Minibinder design against a Streptococcus DUF4178 domain-containing protein

Target sequence: MYKLQSIEEYGTTRVLILENVDTGRQERCFDDSLLLDFNNFEFMKVGNSYQCKILLVGKVDSAGELFTYLGKERVGSKKLLKLAGSDQSLYYLDEGGVWYTLQENQSLMVSYSRKDLIQVEETIHPSLR

Starting binder sequence: SEQERKEEIMRELVVYLEELIPKIRELAKRDPARARKLAKKAYGVVKYMKKRIGEIRDRDLISASRRVIEEFEELLRELGLPEVINQ

The two are predicted to dock like this:
């Protein structure tokens, strides 16, 4: 689903440059999984493709970007909001702070500061386990 | 530009550490050994920021970076790890 194009290292964290193979969209994903010795994403190699789940670090905000709500999905121990961008790229959002019922296919405005990599293949980020 | 990229990376790391510090404090209540191990590894991010802060021109970002670096080093002292600072 995503091809790893490059890795940028920033101390003990990194940014992974991924290409969505279906849309051609480049995703800049933050990865702090290497801070832990287990269930991390160290196995990823440049040039290989992986099934990935990407979290938007942010909140519902009327000033944000437009997404389509696709329902909830469990990732590890957390239930997350599944969202589609305008190009059908998939993202996840923490449900915290949403006090109302969302309807499937409803528009949702999200403001986010970062994209985090939360799952690669069967490996789920330690913070969600 | 390269300057804008440098400053965007630093902003991301500031926000990241601001989020991580309280998580480590909470973890320390339940599992102090894991909290110390995590803080030691995360200090690599602080070391990167200290090395690059001289390249930042945005004064608000300089201040925010210094503040989060200091807060993280205080966290290390609270965890009994003052020797990690400056390594």
């Amino acid at each position: 689903m995503y091809k790893l194009q490059s890795i940028e290292e920033y101390g003990t964290t990194r940014v992974l440059i991924l290409e969505n193979v279906d849309t051609g969209r480049q995703e800049r994903c933050f990865d702090d999984s290497l801070l832990l010795d287990f269930n991390n994403f160290e196995f990823m190699k440049v040039g290989n493709s992986y099934q990935c789940k990407i979290l938007l670090v942010g909140k519902v905000d009327s000033a944000g970007e437009l997404f389509t709500y696709l329902g909830k999905e469990r990732v590890g121990s957390k239930k997350l909001l599944k969202l589609a961008g305008s190009d059908q790229s998939l993202y996840y959002l923490d449900e915290g702070g949403v006090w109302y019922t969302l309807q499937e296919n409803q528009s949702l405005m999200v403001s986010y500061s970062r994209k985090d990599l939360i799952q690669v293949e069967e490996t789920i980020h330690p913070s969600l386990r | 530009s390269e300057q804008e990229r440098k400053e965007e990376i630093m902003r991301e790391l500031v926000v990241y550490l601001e989020e991580l510090i309280p998580k480590i404090r909470e973890l320390a209540k339940r599992d102090p050994a894991r909290a110390r191990k995590l803080a030691k590894k995360a200090y690599g991010v602080v070391k990167y920021m200290k090395k690059r802060i001289g390249e930042i021109r945005d004064r608000d970002l300089i201040s925010a970076s210094r503040r989060v670096i200091e807060e993280f080093e205080e966290l290390l002292r609270e965890l009994g790890l003052p020797e990690v600072i400056n390594q």

All structures here were modeled, so every effect on binding is a prediction rather than a measurement.

1. Mutating Gly44 to Ile in the binder's helix 2 left predicted affinity about the same. Glycine had only grazed the target's loop at Gly11 and Thr12, whereas isoleucine lay against both. There seemed to be room for a side chain here but little reward for filling it, and the starting design remained the parent.

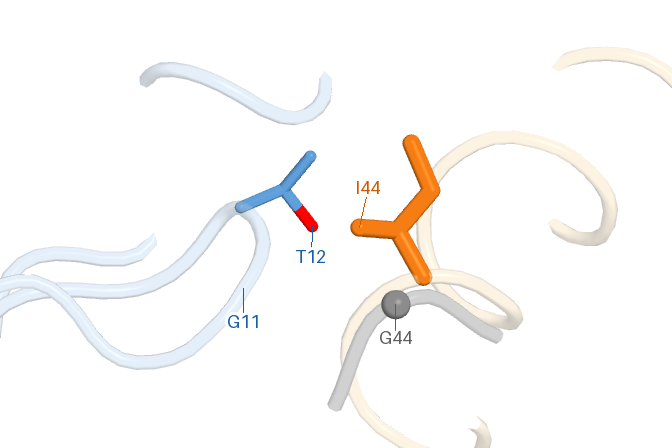
Gly44 to Ile, with the old residue in gray, the new side chain in orange and target Gly11 and Thr12 in blue. Dashes in these pictures mark polar contacts in a single prediction; the text follows the consensus of the predictions, so the two can differ.

2. Combining Glu12 to Gly, Glu19 to Gln, Leu38 to Phe and Lys41 to Phe decreased predicted affinity sharply. In the parent, helix 1 residues Glu12 and Glu19 formed salt bridges with target Arg28 and Arg114, respectively. On helix 2, Leu38 and Lys41 rested against target Leu35, and Lys41 also paired with target Asp37. The variant could not be placed reliably on the target. Removing so much complementary charge was a plausible cause, but no single mutation could be blamed.

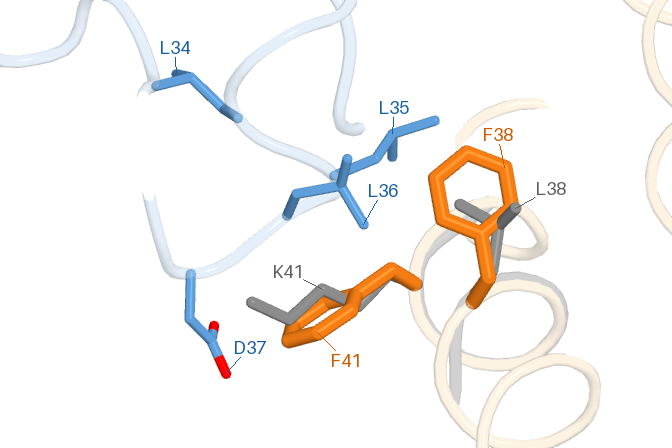
Lys41 to Phe and Leu38 to Phe, overlaid on the parent's pose beside target Leu34, Leu35, Leu36 and Asp37.

3. With Val45 to Thr in helix 2, predicted affinity increased. Valine had simply leaned on target Thr13. Threonine, similar in size but carrying a hydroxyl, hydrogen-bonded to the backbone of target Tyr10, Thr12 and Thr13 and to the side chains of Thr12 and Thr13. Its own backbone also bonded to Thr12. A small polar group appeared to suit the exposed polar atoms of this loop, and the variant became the parent.

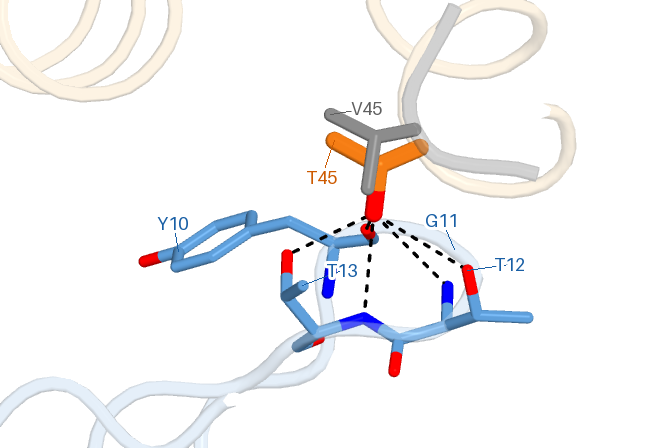
Val45 to Thr beside target Tyr10, Gly11, Thr12 and Thr13.

4. Ile9 to Phe, in helix 1, produced a large decrease in predicted affinity. The ring kept isoleucine's contact with target Tyr10 and also reached target Val15. However, binder Arg5 lost its salt bridge to target Glu8, and binder Thr45 lost some of its hydrogen bonding to target Thr12. The bulkier residue may have shifted how the helices sat on the target.

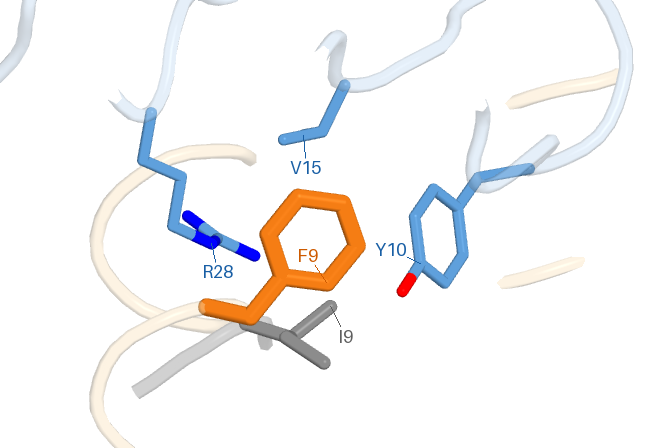
Ile9 to Phe with target Tyr10, Val15 and Arg28.

5. Changing Ile9 to Glu made no appreciable difference to predicted affinity, and the parent was kept. Glutamate still touched target Tyr10, but it sat near the like charge of target Glu8, whose salt bridge with binder Arg5 disappeared. Position 9 thus seemed not to need a large hydrophobic residue, and loss of that bridge was unlikely to explain variant 4 by itself.

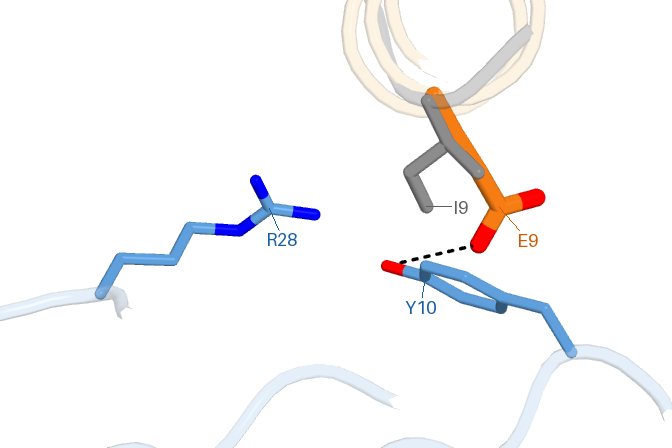
Ile9 to Glu near target Tyr10 and Arg28.

6. When Glu19 was mutated to Trp in helix 1, predicted affinity decreased. The salt bridge to target Arg114 was gone, and tryptophan found no lasting contact in its place. Binder Tyr16 also came away from target Thr13. An acidic side chain appeared more useful here than a large aromatic surface.

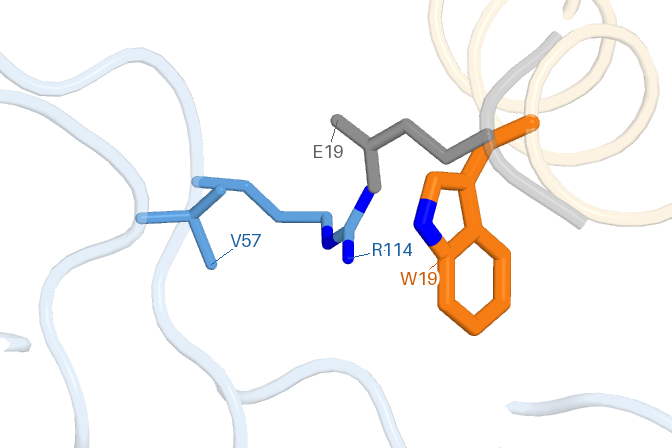
Glu19 to Trp with target Val57 and Arg114.

7. A variant carrying Arg5 to Lys, Ile9 to Ala, Val15 to Leu and Tyr16 to His, all in helix 1, showed a steep decrease in predicted affinity. Lys5 did not maintain the salt bridge to target Glu8. His16 stayed against target Phe30 and Asp32 but lacked tyrosine's hydrogen bond to Asp32 and its reach to target Thr13 and Arg114. Ala9 and Leu15 made much the same contacts as their predecessors. Suspicion therefore fell on positions 5 and 16, though neither was isolated.

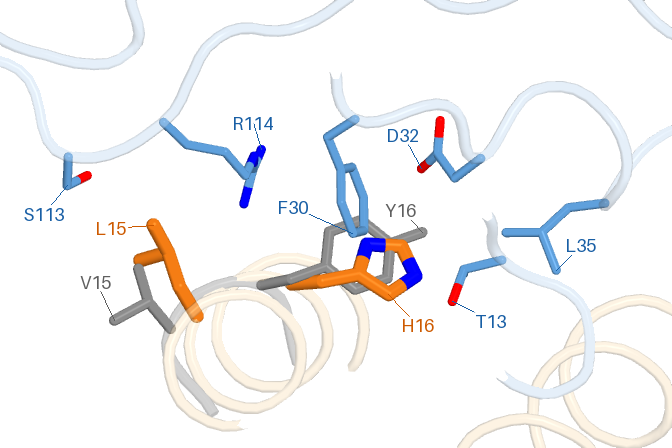
Tyr16 to His and Val15 to Leu with target Thr13, Phe30, Asp32, Leu35, Ser113 and Arg114.

8. After Glu12 to Trp, Thr45 to Leu, Tyr48 to Gln and Arg57 to Ser, predicted affinity was essentially unchanged, so the parent stayed. Trp12 traded the salt bridge with target Arg28 for broad contact with target Val15, Arg28, Phe30 and Arg114, plus a hydrogen bond to the Ser113 backbone. Leu45 gave up threonine's hydrogen bonds to the target loop. Gln48 in helix 2 still met target Tyr10, and binder loop position 57 remained off the interface. A gain at position 12 may have offset a loss at 45.

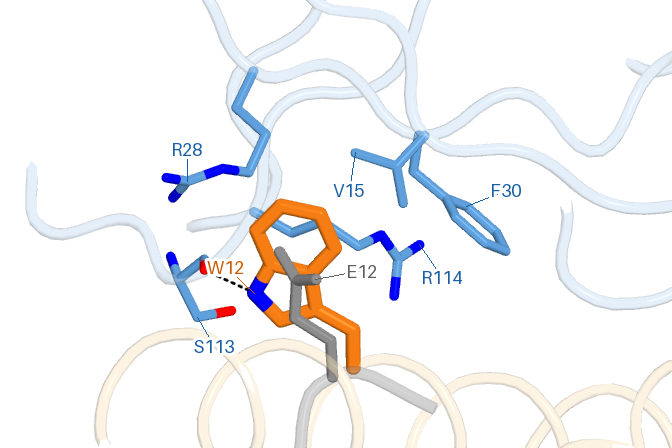
Glu12 to Trp among target Val15, Arg28, Phe30, Ser113 and Arg114.

9. Glu12 to Trp and Thr45 to Leu, this time with Glu19 to Phe and Ser65 to Ala, decreased predicted affinity greatly. Trp12 again spread over target Val15, Phe30 and Arg114, though not Arg28, and Leu45 only brushed the target loop. Phe19 lost the salt bridge to Arg114 without replacing it, while position 65 in helix 3 had no stable partner before or after. Losing polar contacts at both 19 and 45 may have been more than tryptophan could make up for.

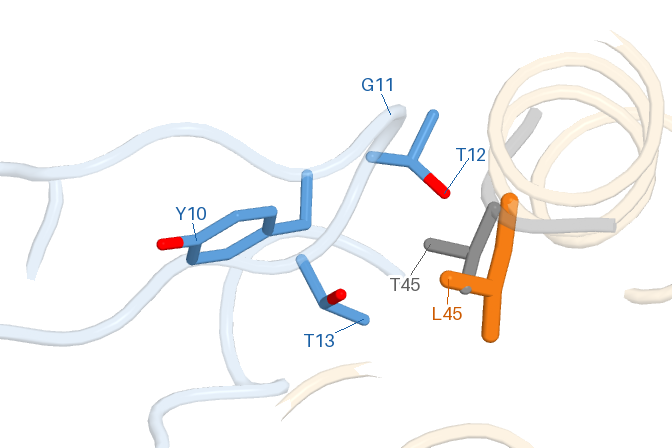
Thr45 to Leu beside target Tyr10, Gly11, Thr12 and Thr13.

10. Together, Arg5 to Glu, Val15 to Lys, Tyr16 to Ile and Thr45 to Ile caused a large decrease in predicted affinity. No dependable model of the complex emerged, so only the parent's contacts offered clues. Glu5 would face target Glu8 and Lys15 would lie near target Arg114, bringing like charges together. The isoleucines also removed the ring that covered target Phe30 and the hydroxyl that bonded to the target loop. Any of these could have contributed.

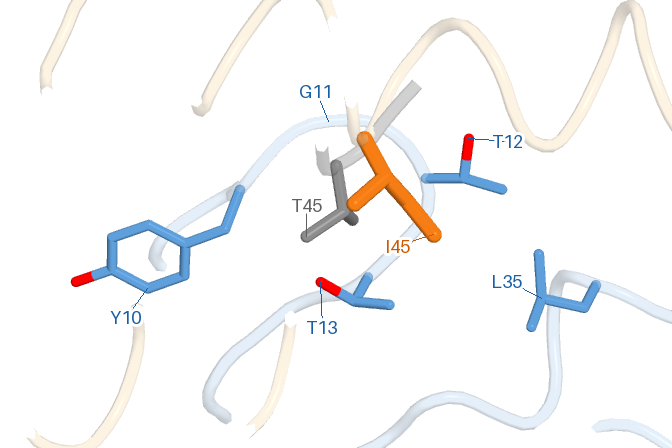
Thr45 to Ile with target Tyr10 through Thr13 and Leu35.

11. For the combination of Tyr16 to Arg, Glu19 to Arg, Leu38 to Ile and Tyr48 to Asn, predicted affinity decreased sharply. Here too the binding orientation was uncertain. In the parent, Tyr16 and Glu19 both contacted target Arg114, so arginines at these positions might have been repelled. The other mutations altered side chains that had covered target Leu35 and Tyr10, and their share of the loss could not be separated.

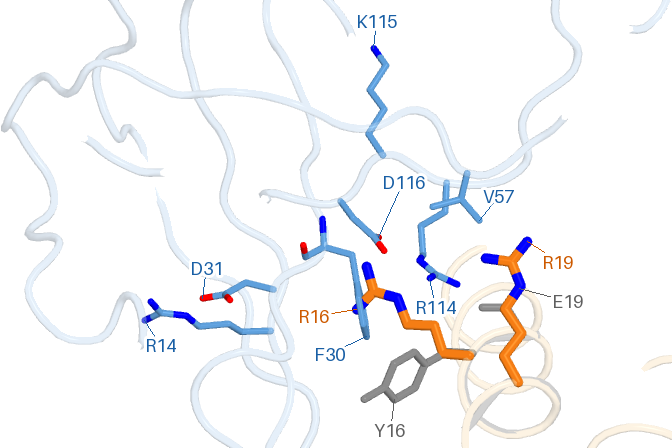
Tyr16 to Arg and Glu19 to Arg, overlaid on the parent's pose near target Phe30, Asp31, Arg114, Lys115 and Asp116.

12. Pairing Ile9 to Ala with Val15 to Leu increased predicted affinity, and both mutations were carried forward. Alanine preserved the contact with target Tyr10. Leucine just skimmed target Ser113, where valine had skimmed Ser113 and Arg114. These contacts did not explain the gain. Since variant 7 had included both mutations on the same parent, its decrease pointed to Arg5 to Lys, Tyr16 to His or the two together.

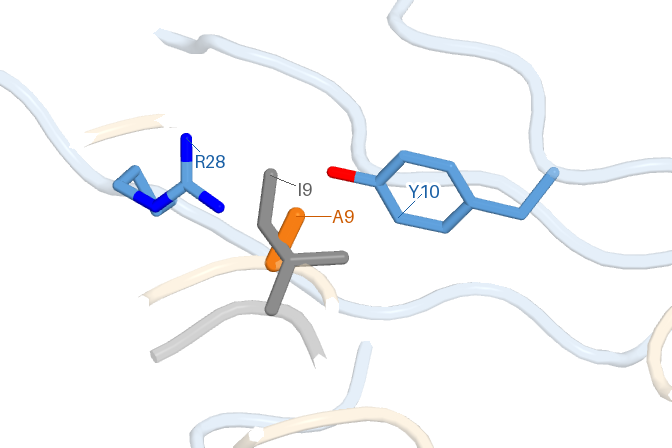
Ile9 to Ala near target Tyr10 and Arg28.

13. Tyr16 to Phe, Gly44 to Pro, Arg52 to Ala and Ile53 to Val brought an increase in predicted affinity, giving a new parent. Phe16 gave up the hydrogen bond to target Asp32 and the contact with Arg114, but lay among target Thr13, Phe30, Asp32 and Leu35. Pro44 settled against target Gly11, while helix 2 positions 52 and 53 still had no steady partner. Binder Glu8 gained a salt bridge to target Arg28, and binder Thr45 lost some bonding to target Thr12. Closer nonpolar packing may have helped, but the credit belonged to the set.

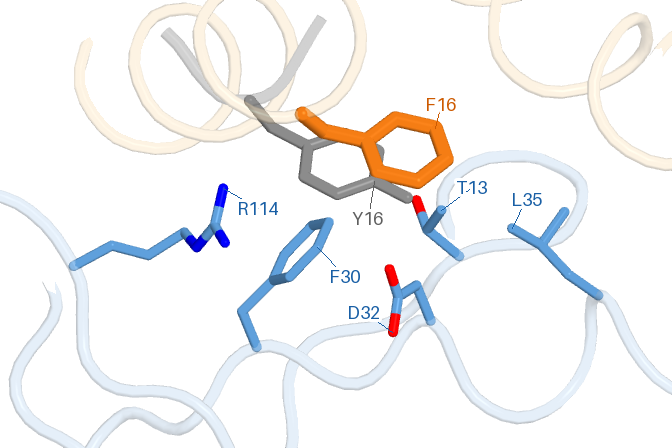
Tyr16 to Phe among target Thr13, Phe30, Asp32, Leu35 and Arg114.

14. With Leu15 to Glu, Phe16 to Tyr, Pro44 to Ile and Thr45 to Val, predicted affinity decreased. Where leucine had rested on target Arg114, Glu15 formed a salt bridge and also hydrogen-bonded to target Ser113. Tyr16 regained its bond to target Asp32, but it and binder Leu20 lost touch with target Leu35. Ile44 and Val45 both met the target loop, though valine could not reproduce threonine's bonds to its backbone. The new polar contacts apparently did not compensate for the losses.

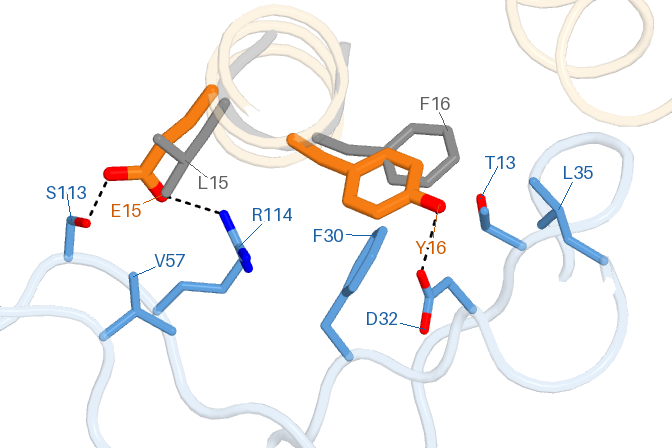
Phe16 to Tyr and Leu15 to Glu with target Thr13, Phe30, Asp32, Leu35, Ser113 and Arg114.

15. The single mutation Lys41 to Leu, in helix 2, decreased predicted affinity. Leucine retained the contact with target Leu35, and its backbone still hydrogen-bonded to target Thr12. Only the salt bridge to target Asp37 was lost, suggesting that lysine's charge mattered in addition to its hydrocarbon stem.

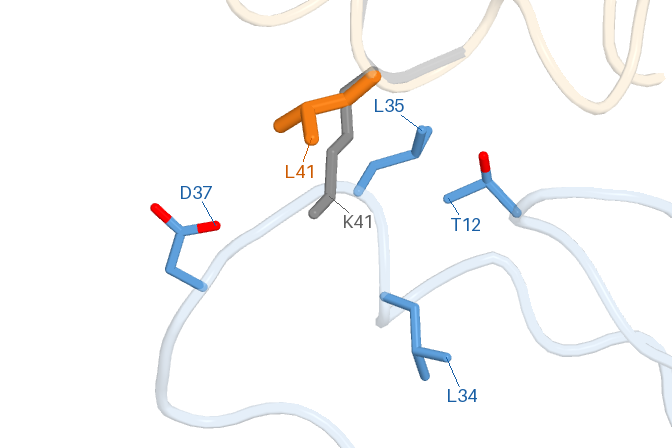
Lys41 to Leu with target Thr12, Leu34, Leu35 and Asp37.

16. Thr45 to Leu on its own led to a large decrease in predicted affinity. Leucine touched target Tyr10, but the hydrogen bonds to the backbone of target Tyr10, Thr12 and Thr13 vanished, as did the packing against Thr13. Binder Glu8 also lay less closely against target Arg28. The result supported the idea that other mutations had masked a cost of Leu45 in variant 8.

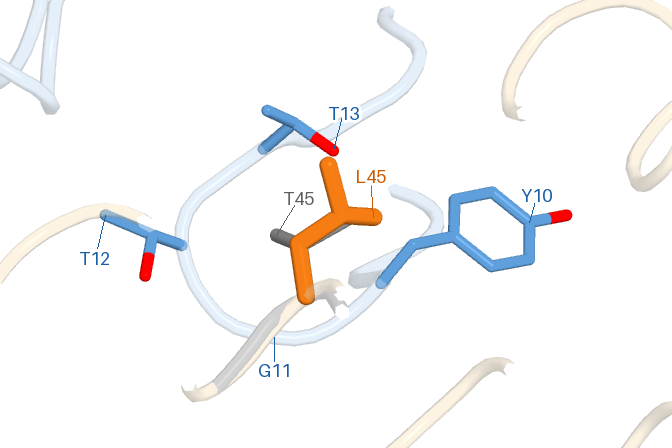
Thr45 to Leu alongside target Tyr10 through Thr13.

17. Mutating Glu12 to Lys and Glu19 to Asp decreased predicted affinity. Lys12 still lay against target Arg114 but put a positive charge beside target Arg28, which lost its salt bridges with binder positions 8 and 12. Asp19 kept the negative charge yet no longer paired with Arg114, perhaps because it was too short. Either mutation could have been responsible.

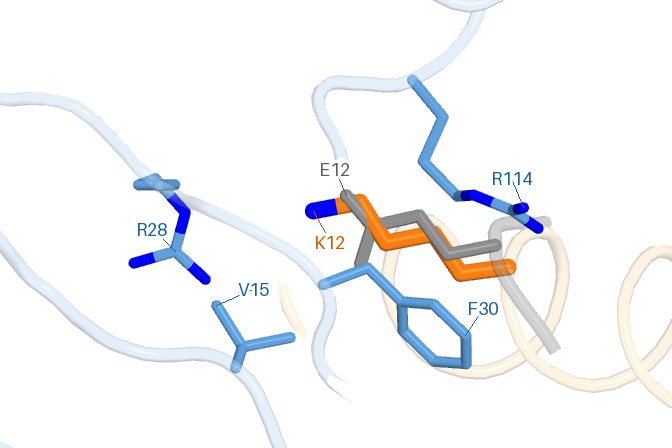
Glu12 to Lys among target Val15, Arg28, Phe30 and Arg114.

18. When Leu38 to Ile was combined with Pro44 to Asp in helix 2, predicted affinity decreased steeply. Ile38 contacted target Leu36 instead of Leu35. Asp44 stayed against target Gly11, and binder Thr45 gained a hydrogen bond to target Thr13. These modest changes did not readily explain so large a loss, although poorer coverage of Leu35 or a partly buried, unpaired charge may have played a part.

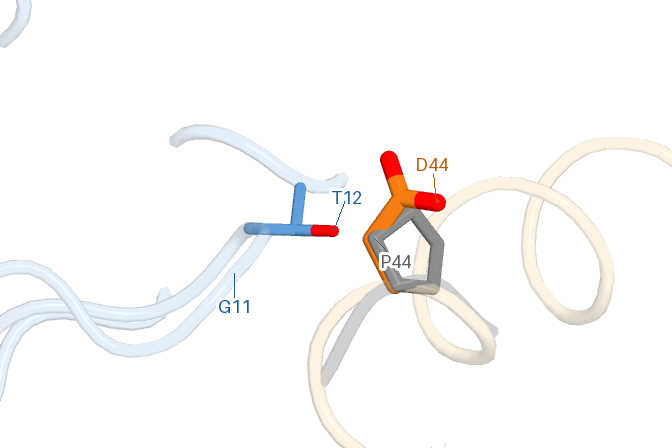
Pro44 to Asp beside target Gly11 and Thr12.

The best design overall was variant 13, whose predicted affinity was greatly increased over the start. It carried Ile9 to Ala, Val15 to Leu, Tyr16 to Phe, Gly44 to Pro, Val45 to Thr, Arg52 to Ala and Ile53 to Val.

Final binder sequence: SEQERKEEAMRELVLFLEELIPKIRELAKRDPARARKLAKKAYPTVKYMKKAVGEIRDRDLISASRRVIEEFEELLRELGLPEVINQ

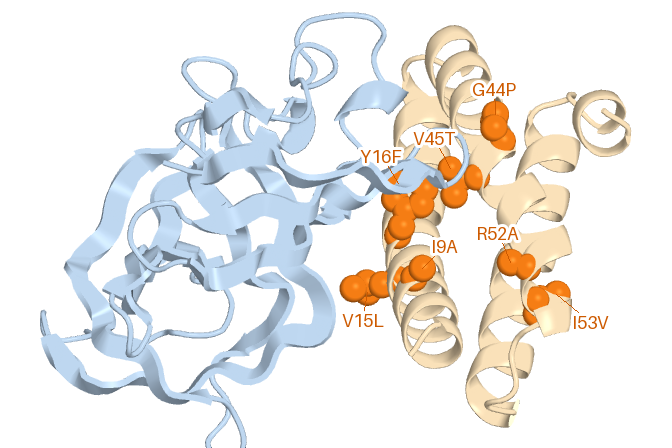
The final complex, with the target in pale blue, the binder in pale orange and the side chains that differ from the start as orange spheres.

The predictions favored a binder that met the target's Tyr10 to Thr13 segment with a small hydrogen-bonding side chain at position 45. Threonine there was the only mutation shown to help on its own. They also favored complementary charges, with binder Glu19 facing target Arg114 and binder Lys41 facing target Asp37. Binder Glu8 and Glu12 paired with target Arg28, although tryptophan at 12 was tolerated in one combination.

For nonpolar contact, the favored design placed Phe16 over target Phe30 and Leu35, with binder Leu20 and Leu38 also covering Leu35. Binder Ala9, Leu13 and Tyr48 gathered around target Tyr10, Leu15 rested on target Arg114, and Pro44 sat against target Gly11. None of these residues was isolated as a source of improvement.

The predictions argued against phenylalanine at binder position 9, leucine at 45, and hydrophobic replacements for the charges at 19 and 41. With less certainty, because the mutations came in groups, they also disfavored positive charges near target Arg28 and Arg114, residues other than phenylalanine or tyrosine at 16, aspartate at 19 or 44, and replacing Leu38.